# Mutating a minibinder against a sulfur carrier protein

The target is the molybdopterin synthase sulfur carrier subunit from Burkholderia.

Target sequence: MTITVQIPTIMRSLTRDQKYVETDGQTVIEAIAHLERTYPGLQRRLVQSGQLHRFVNIYVNDDDIRFNGGLSARLRDGDTITILPAVAGG

Starting binder sequence: DGRIYNLAYRETKERYAGFRDPEAREKMMAAMIELSEIATEDPEDREEYAEIILKHARKVAAKFQ

The predicted pose of the binder on its target:
């Protein structure tokens, strides 16, 4: 299973300047945990106290996870997770 | 350039104004806010993000017509 993760510009120092990285997992939270093993520091920028950090949002393909299961959103082989910065703290 | 961004913002605004269902309006408003934020915070990838947000908004609109 291969999941592609698109990293916003402001976080790319944590992924060795890569815009796209690969991970696996059956849910968004699982994919983030797996990605953390390769790129330490990502998880605390994305997840706080088991919830999505308020300064980011996440899409699975073209679905905003806020309206589709949150961090428990399911993943399929070939899915893309897109991380977007959010200034206003949504 | 911002062509996809402008389309996405215009389309979500028009749909927000046209929907009566509160859930549909909430989701369109969330999309408009997200578009506003990406225009400022990541202009390098703005068109790419706008395309993703636009596709999402279109799927929402299809559910509530």
């Amino acid at each position: 299973m291969t999941i592609t993760v698109q990293i916003p510009t402001i976080m790319r120092s944590l992924t060795r300047d890569q815009k796209y990285v690969e991970t696996d997992g059956q849910t968004v939270i699982e994919a983030i945990a797996h990605l953390e093993r390769t790129y330490p520091g990502l998880q605390r920028r994305l997840v706080q106290s088991g919830q999505l950090h308020r300064f980011v949002n996440i899409y699975v393909n073209d679905d905003d996870i806020r309206f589709n299961g949150g961090l428990s959103a399911r993943l399929r082989d070939g899915d893309t997770i897109t991380i977007l910065p959010a200034v206003a703290g949504g | 350039d911002g062509r996809i961004y402008n389309l996405a913002y215009r389309e979500t605004k028009e749909r927000y104004a046209g929907f009566r269902d509160p859930e549909a309006r909430e989701k369109m408003m969330a999309a408009m806010i997200e578009l506003s934020e990406i225009a400022t915070e990541d202009p390098e990838d703005r068109e790419e993000y706008a395309e993703i947000i636009l596709k999402h908004a279109r799927k929402v609109a299809a559910k509530f017509q």

All structures and binding changes described here are predictions from a computational model, not measurements.

## Helix 3 along the target's strands and acidic loop

With the starting binder as the reference, the best design so far, what does p.Tyr49Trp do?

Result: The predicted effect is strongly negative. Binder Tyr49 rests against target Thr82, Leu84 and Pro85 and hydrogen-bonds to the Ile83 backbone. The mutant cannot be placed reliably, perhaps because the larger indole does not fit this site.

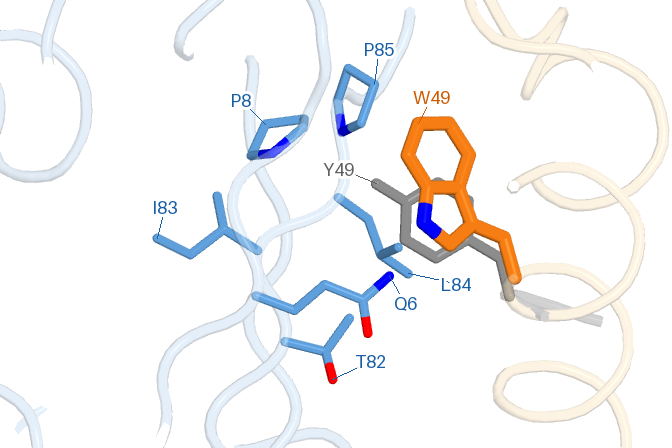
The p.Tyr49Trp site, with the old side chain gray, the new one orange, and target residues, including Thr82 to Pro85, blue. Here and below, any dashes link polar atoms that lie close in one sampled model; the description keeps to bonds found in a majority of the models.

How does p.Lys59Arg, further along the helix, compare?

Result: It comes out behind in the prediction. Binder Lys59 lies against target Asp62 and forms salt bridges with it and Asp63. Arginine retains only the Asp63 bridge, despite carrying the same charge.

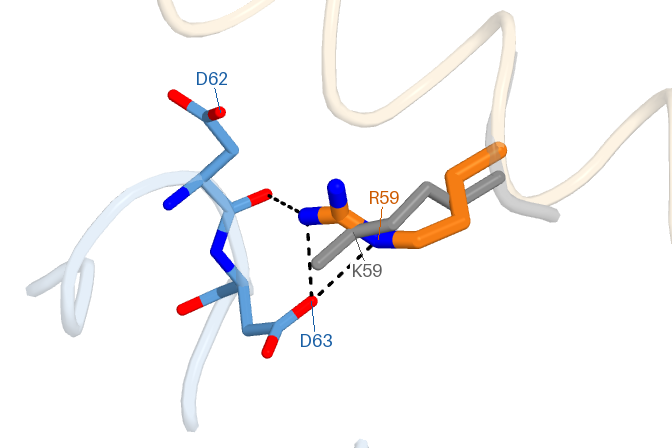
Mutation p.Lys59Arg beside target Asp62 and Asp63.

What happens with p.His56Arg, facing the same acidic loop?

Result: Predicted affinity is much lower. Binder His56 contacts target Tyr59 and Asp64 and hydrogen-bonds to the backbone of Asp62 and Asp64. Arginine yields no dependable complex, suggesting that the compact ring's fit matters more than added positive charge.

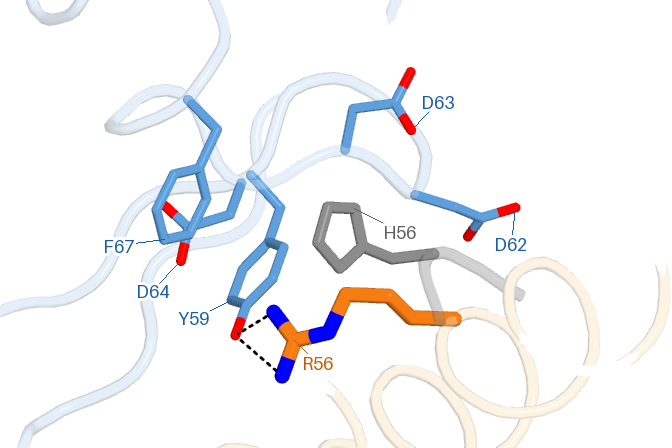
Mutation p.His56Arg near target Tyr59, Asp62 and Asp64.

## Helix 2 and the start of helix 3

What is the effect of p.Glu34Trp in helix 2?

Result: The mutant falls behind in the prediction. Binder Glu34 hydrogen-bonds to target Asn57 and pairs with Arg66, though it lies near the like-charged Asp64. Tryptophan trades those bonds for packing against target Val56, Asn57, Leu84 and Ala86. New contacts appear elsewhere, but binder Tyr49 and His56 lose hydrogen bonds to the target backbone, so the bulk may disturb the wider fit.

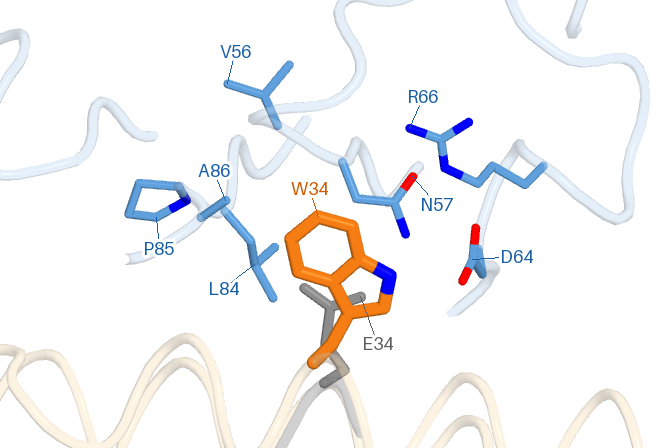
Mutation p.Glu34Trp among target Val56, Asn57, Arg66 and Leu84.

How does p.Asp45Glu, early in helix 3, fare?

Result: Predicted affinity is higher, and this mutant becomes the reference. Binder Asp45 forms salt bridges with target Arg12 and Lys19. Glutamate gives up Lys19 but keeps Arg12 and settles against target Thr9, hydrogen-bonding to its side chain and backbone. The extra reach probably helps, although other contacts shift too, including a new hydrogen bond from binder Glu34 to target Tyr59.

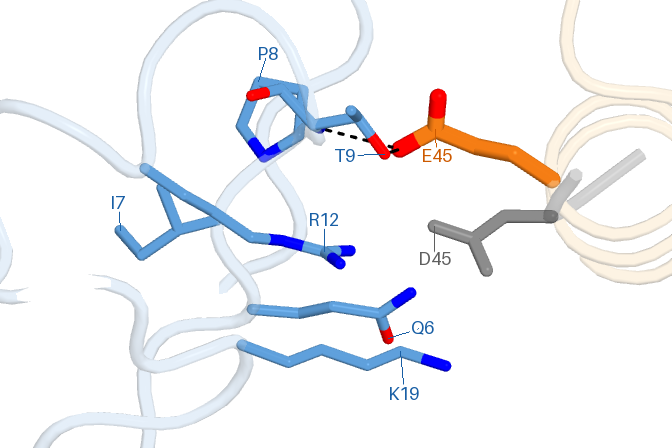
Mutation p.Asp45Glu with target Thr9, Arg12 and Lys19.

What follows when p.Glu45Gln turns that acid into an amide?

Result: The mutant comes out far behind in the prediction. Glutamine hydrogen-bonds to target Gln6 and Arg12, but the salt bridge and Thr9 contacts disappear, as do backbone bonds from binder Glu37 and Ala39 to the target. Charge therefore seems to matter alongside length.

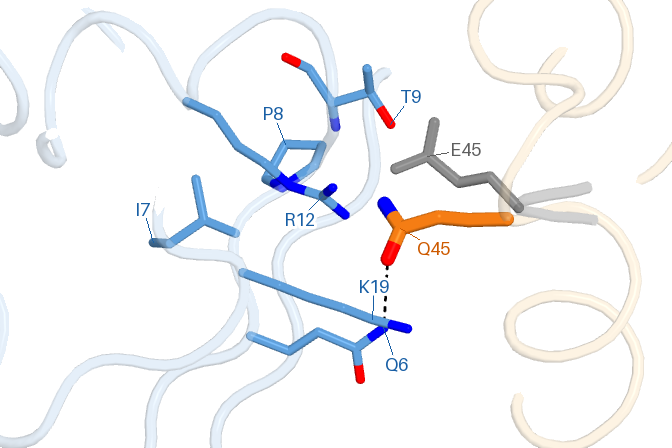
Mutation p.Glu45Gln with target Gln6, Thr9 and Arg12.

Back in helix 2, what does p.Lys27Arg do?

Result: The predicted effect is positive, and Arg27 joins Glu45 in the reference. Binder Lys27 only grazes target Phe67 in the previous reference, whereas arginine lies against it. The flat guanidinium group plausibly offers the aromatic ring a broader surface.

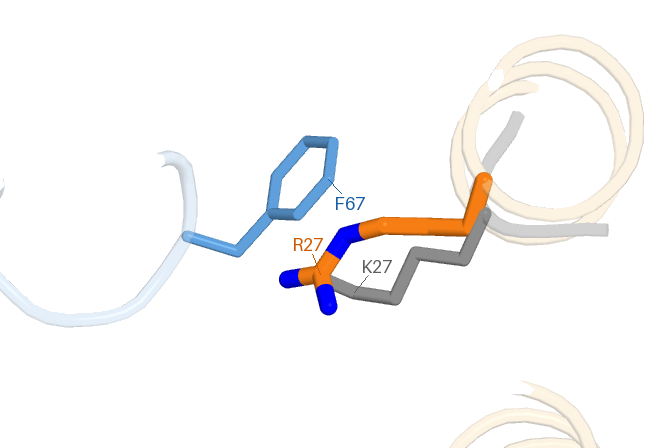
Mutation p.Lys27Arg next to target Phe67.

## Helix 3 and the binder's loops

How does p.Ile52Val compare with this reference?

Result: Predicted affinity is essentially unchanged, and the reference keeps isoleucine. Binder Ile52 touches target Tyr59 and Thr82, while the shorter valine reaches only Tyr59. Binder Lys59 also loses its packing against target Asp62, but these losses appear tolerable.

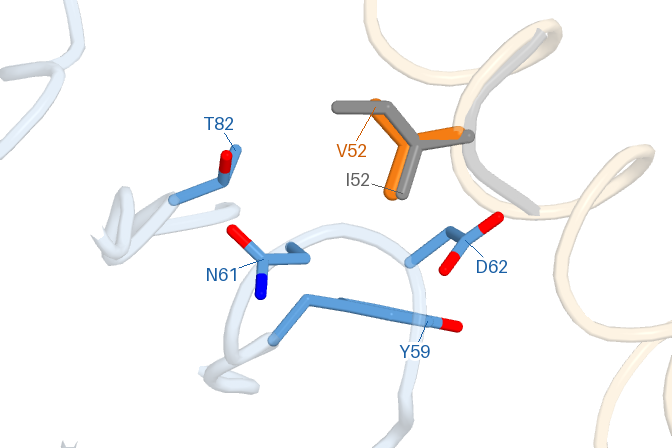
Mutation p.Ile52Val near target Tyr59 and Thr82.

What about p.Asp21Ser, in a binder loop?

Result: The predicted effect is sharply negative. Neither residue makes a lasting contact with the target, so the contacts do not explain the outcome. An influence on the binder's own fold is one possibility.

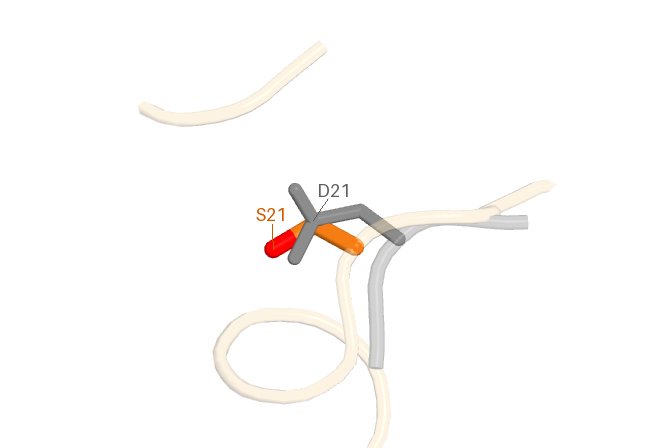
Mutation p.Asp21Ser, with no target residue near enough to draw.

How does the design respond to p.Tyr49Lys?

Result: Predicted affinity is lower. Like tyrosine, lysine contacts target Thr82 and Leu84 and bonds to the Ile83 backbone, but it misses Pro85. Binder Lys59 also stops packing against target Asp62. A flexible chain seems to replace the ring only in part.

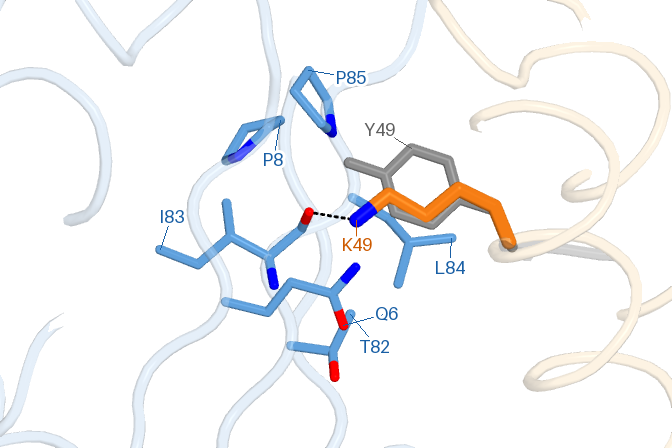
Mutation p.Tyr49Lys alongside target Thr82 to Pro85.

What does the charge reversal p.Glu48Arg bring?

Result: It ends up behind in the prediction. Binder Glu48 hydrogen-bonds to target Gln6 and forms a salt bridge with Lys19. Arginine merely brushes Gln6 and cannot pair with a positive lysine, which likely accounts for the decline.

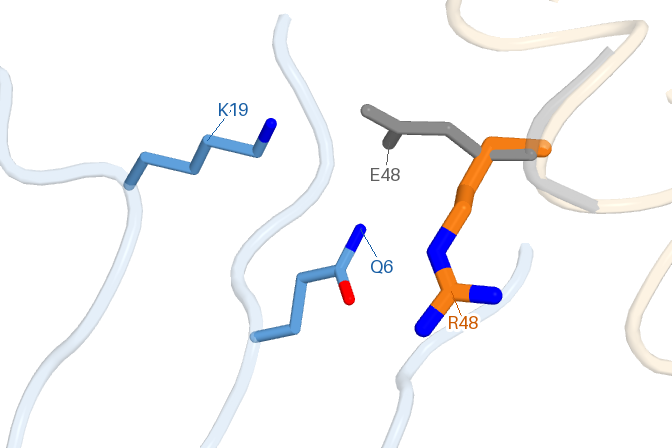
Mutation p.Glu48Arg beside target Gln6 and Lys19.

In the loop between helices 2 and 3, what does p.Ala39Val do?

Result: Its predicted effect is negative. Either residue makes a backbone hydrogen bond with target Pro85 and nestles against Pro85, Ala86 and Val87, and in the mutant binder Glu34 gains contact with target Leu84. These contacts leave the decline unexplained.

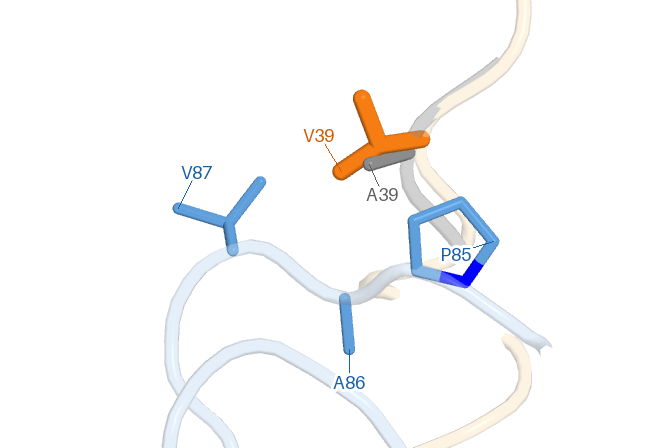
Mutation p.Ala39Val with target Pro85, Ala86 and Val87.

How does p.Lys55Ile in helix 3 turn out?

Result: The prediction puts it far behind. Binder Lys55 leans on target Asp62, and the mutant has no trustworthy binding position. A branched, nonpolar side chain may be a poor neighbor for this acidic loop.

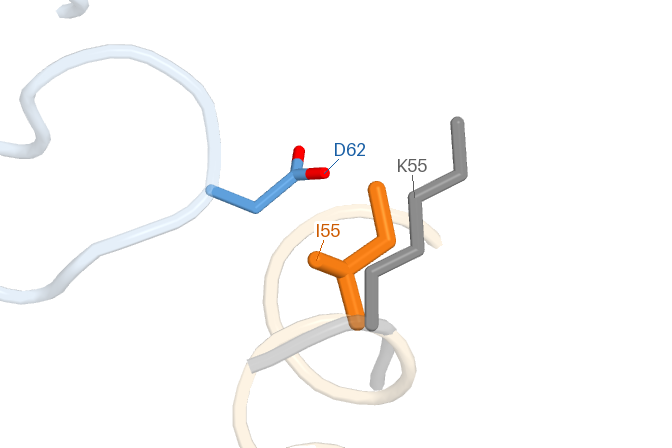
Mutation p.Lys55Ile, overlaid on the reference pose, near target Asp62.

What is the outcome of p.Ile53Phe?

Result: Predicted affinity is far lower. Binder Ile53 makes a hydrophobic contact with target Leu84, while phenylalanine leaves the complex uncertain. Since both side chains are nonpolar, size or shape is the likelier cause.

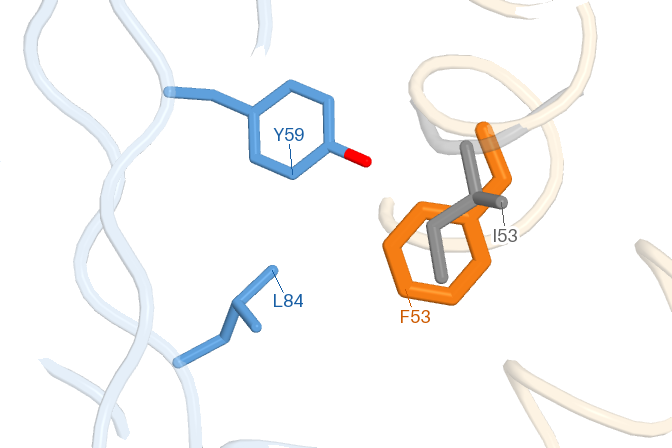
Mutation p.Ile53Phe near target Tyr59 and Leu84.

And at the neighboring position, what does p.Ile52Glu do?

Result: The predicted effect is large and negative. Isoleucine's packing against target Tyr59 and Thr82 gives way to an uncertain binding arrangement. Because valine is tolerated, the likely problem is a negative charge in a packing site near target Asp62.

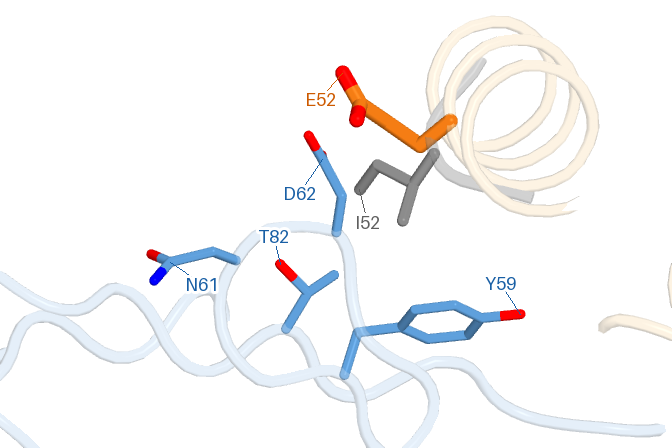
Mutation p.Ile52Glu, overlaid on the reference pose, with target Tyr59, Asp62 and Thr82.

## Positions facing the target's strands

How does p.Glu34Asn in helix 2 compare?

Result: It comes out ahead in the prediction and becomes the reference. Binder Glu34 bonds to target Asn57, Tyr59 and Arg66 but sits close to the negative Asp64. Asparagine gives up the Arg66 salt bridge and hydrogen-bonds to all of these, Asp64 included. Binder Glu26, Glu37 and Ile53 gain packing as well. Tryptophan also removes the charge, so the benefit probably lies in easing repulsion while keeping a compact polar group.

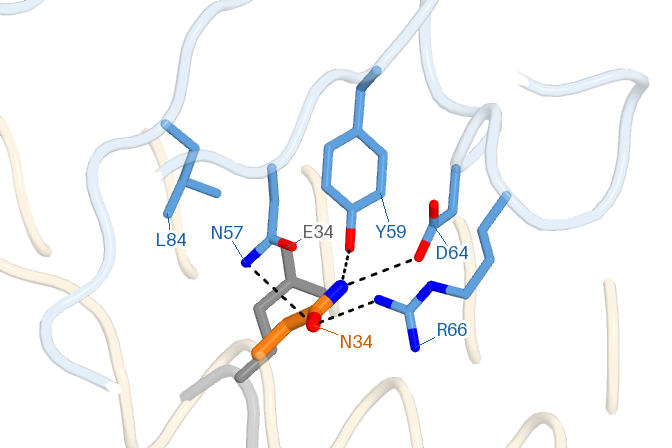
Mutation p.Glu34Asn among target Asn57, Tyr59, Asp64 and Arg66.

With binder Asn34 in place, what does p.Tyr49Lys do?

Result: Predicted affinity is much lower, and tyrosine stays. Lysine now touches only target Leu84, losing Thr82, Pro85 and the Ile83 backbone bond, while binder Ala39 loses contact with target Val87. This wider loss may explain why the mutation costs more here than in the earlier reference.

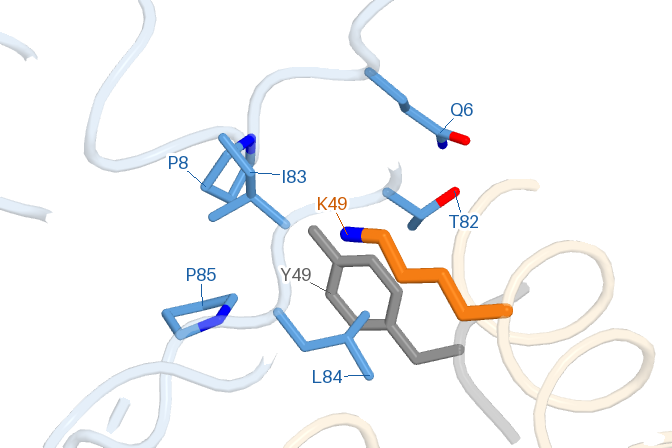
Mutation p.Tyr49Lys in the Asn34 binder, with target Thr82 to Pro85.

## The interface as a whole

The best design combines p.Lys27Arg, p.Glu34Asn and p.Asp45Glu. It comes out far ahead of the starting binder in the prediction, with a confidently modelled interface.

Final binder sequence: DGRIYNLAYRETKERYAGFRDPEARERMMAAMINLSEIATEDPEEREEYAEIILKHARKVAAKFQ

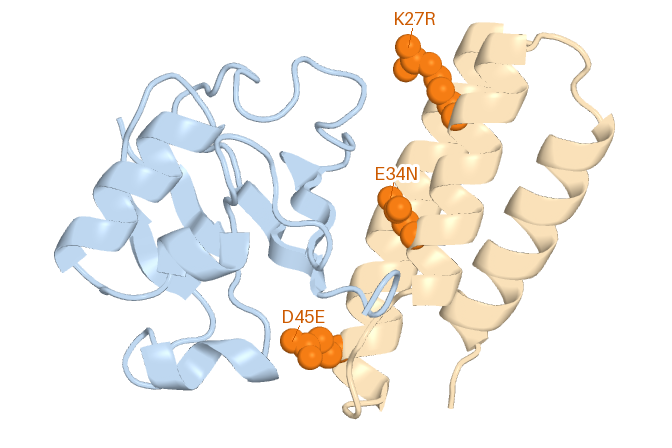
The final complex, with the target pale blue, the binder pale orange, and side chains that differ from the start as orange spheres.

Over the target's strands, the predictions favor closely fitted packing. Binder Tyr49 supplies a ring and a hydrogen bond to the target's Ile83 backbone, while binder Ile52 and Ile53 together cover target Tyr59, Thr82 and Leu84. Valine also serves at binder position 52, and alanine is preferred to valine at position 39, beside target Pro85.

Around that core, the predictions favor binder Glu45 for target Thr9 and Arg12, and binder Glu48 for target Gln6 and Lys19. Binder Lys55, His56 and Lys59 suit the target's acidic loop from Asp62 to Asp64. A small neutral amide at binder position 34 fits the mixed charges of target Asp64 and Arg66, and binder Arg27 suits target Phe67.

The predictions argue against tryptophan at binder positions 34 and 49, lysine at 49, phenylalanine at 53, an acid at 52, and arginine at 56 or 59. They also disfavor removing or reversing the charges at 45, 48 and 55, and favor keeping binder Asp21 over serine, even though it has no steady contact with the target.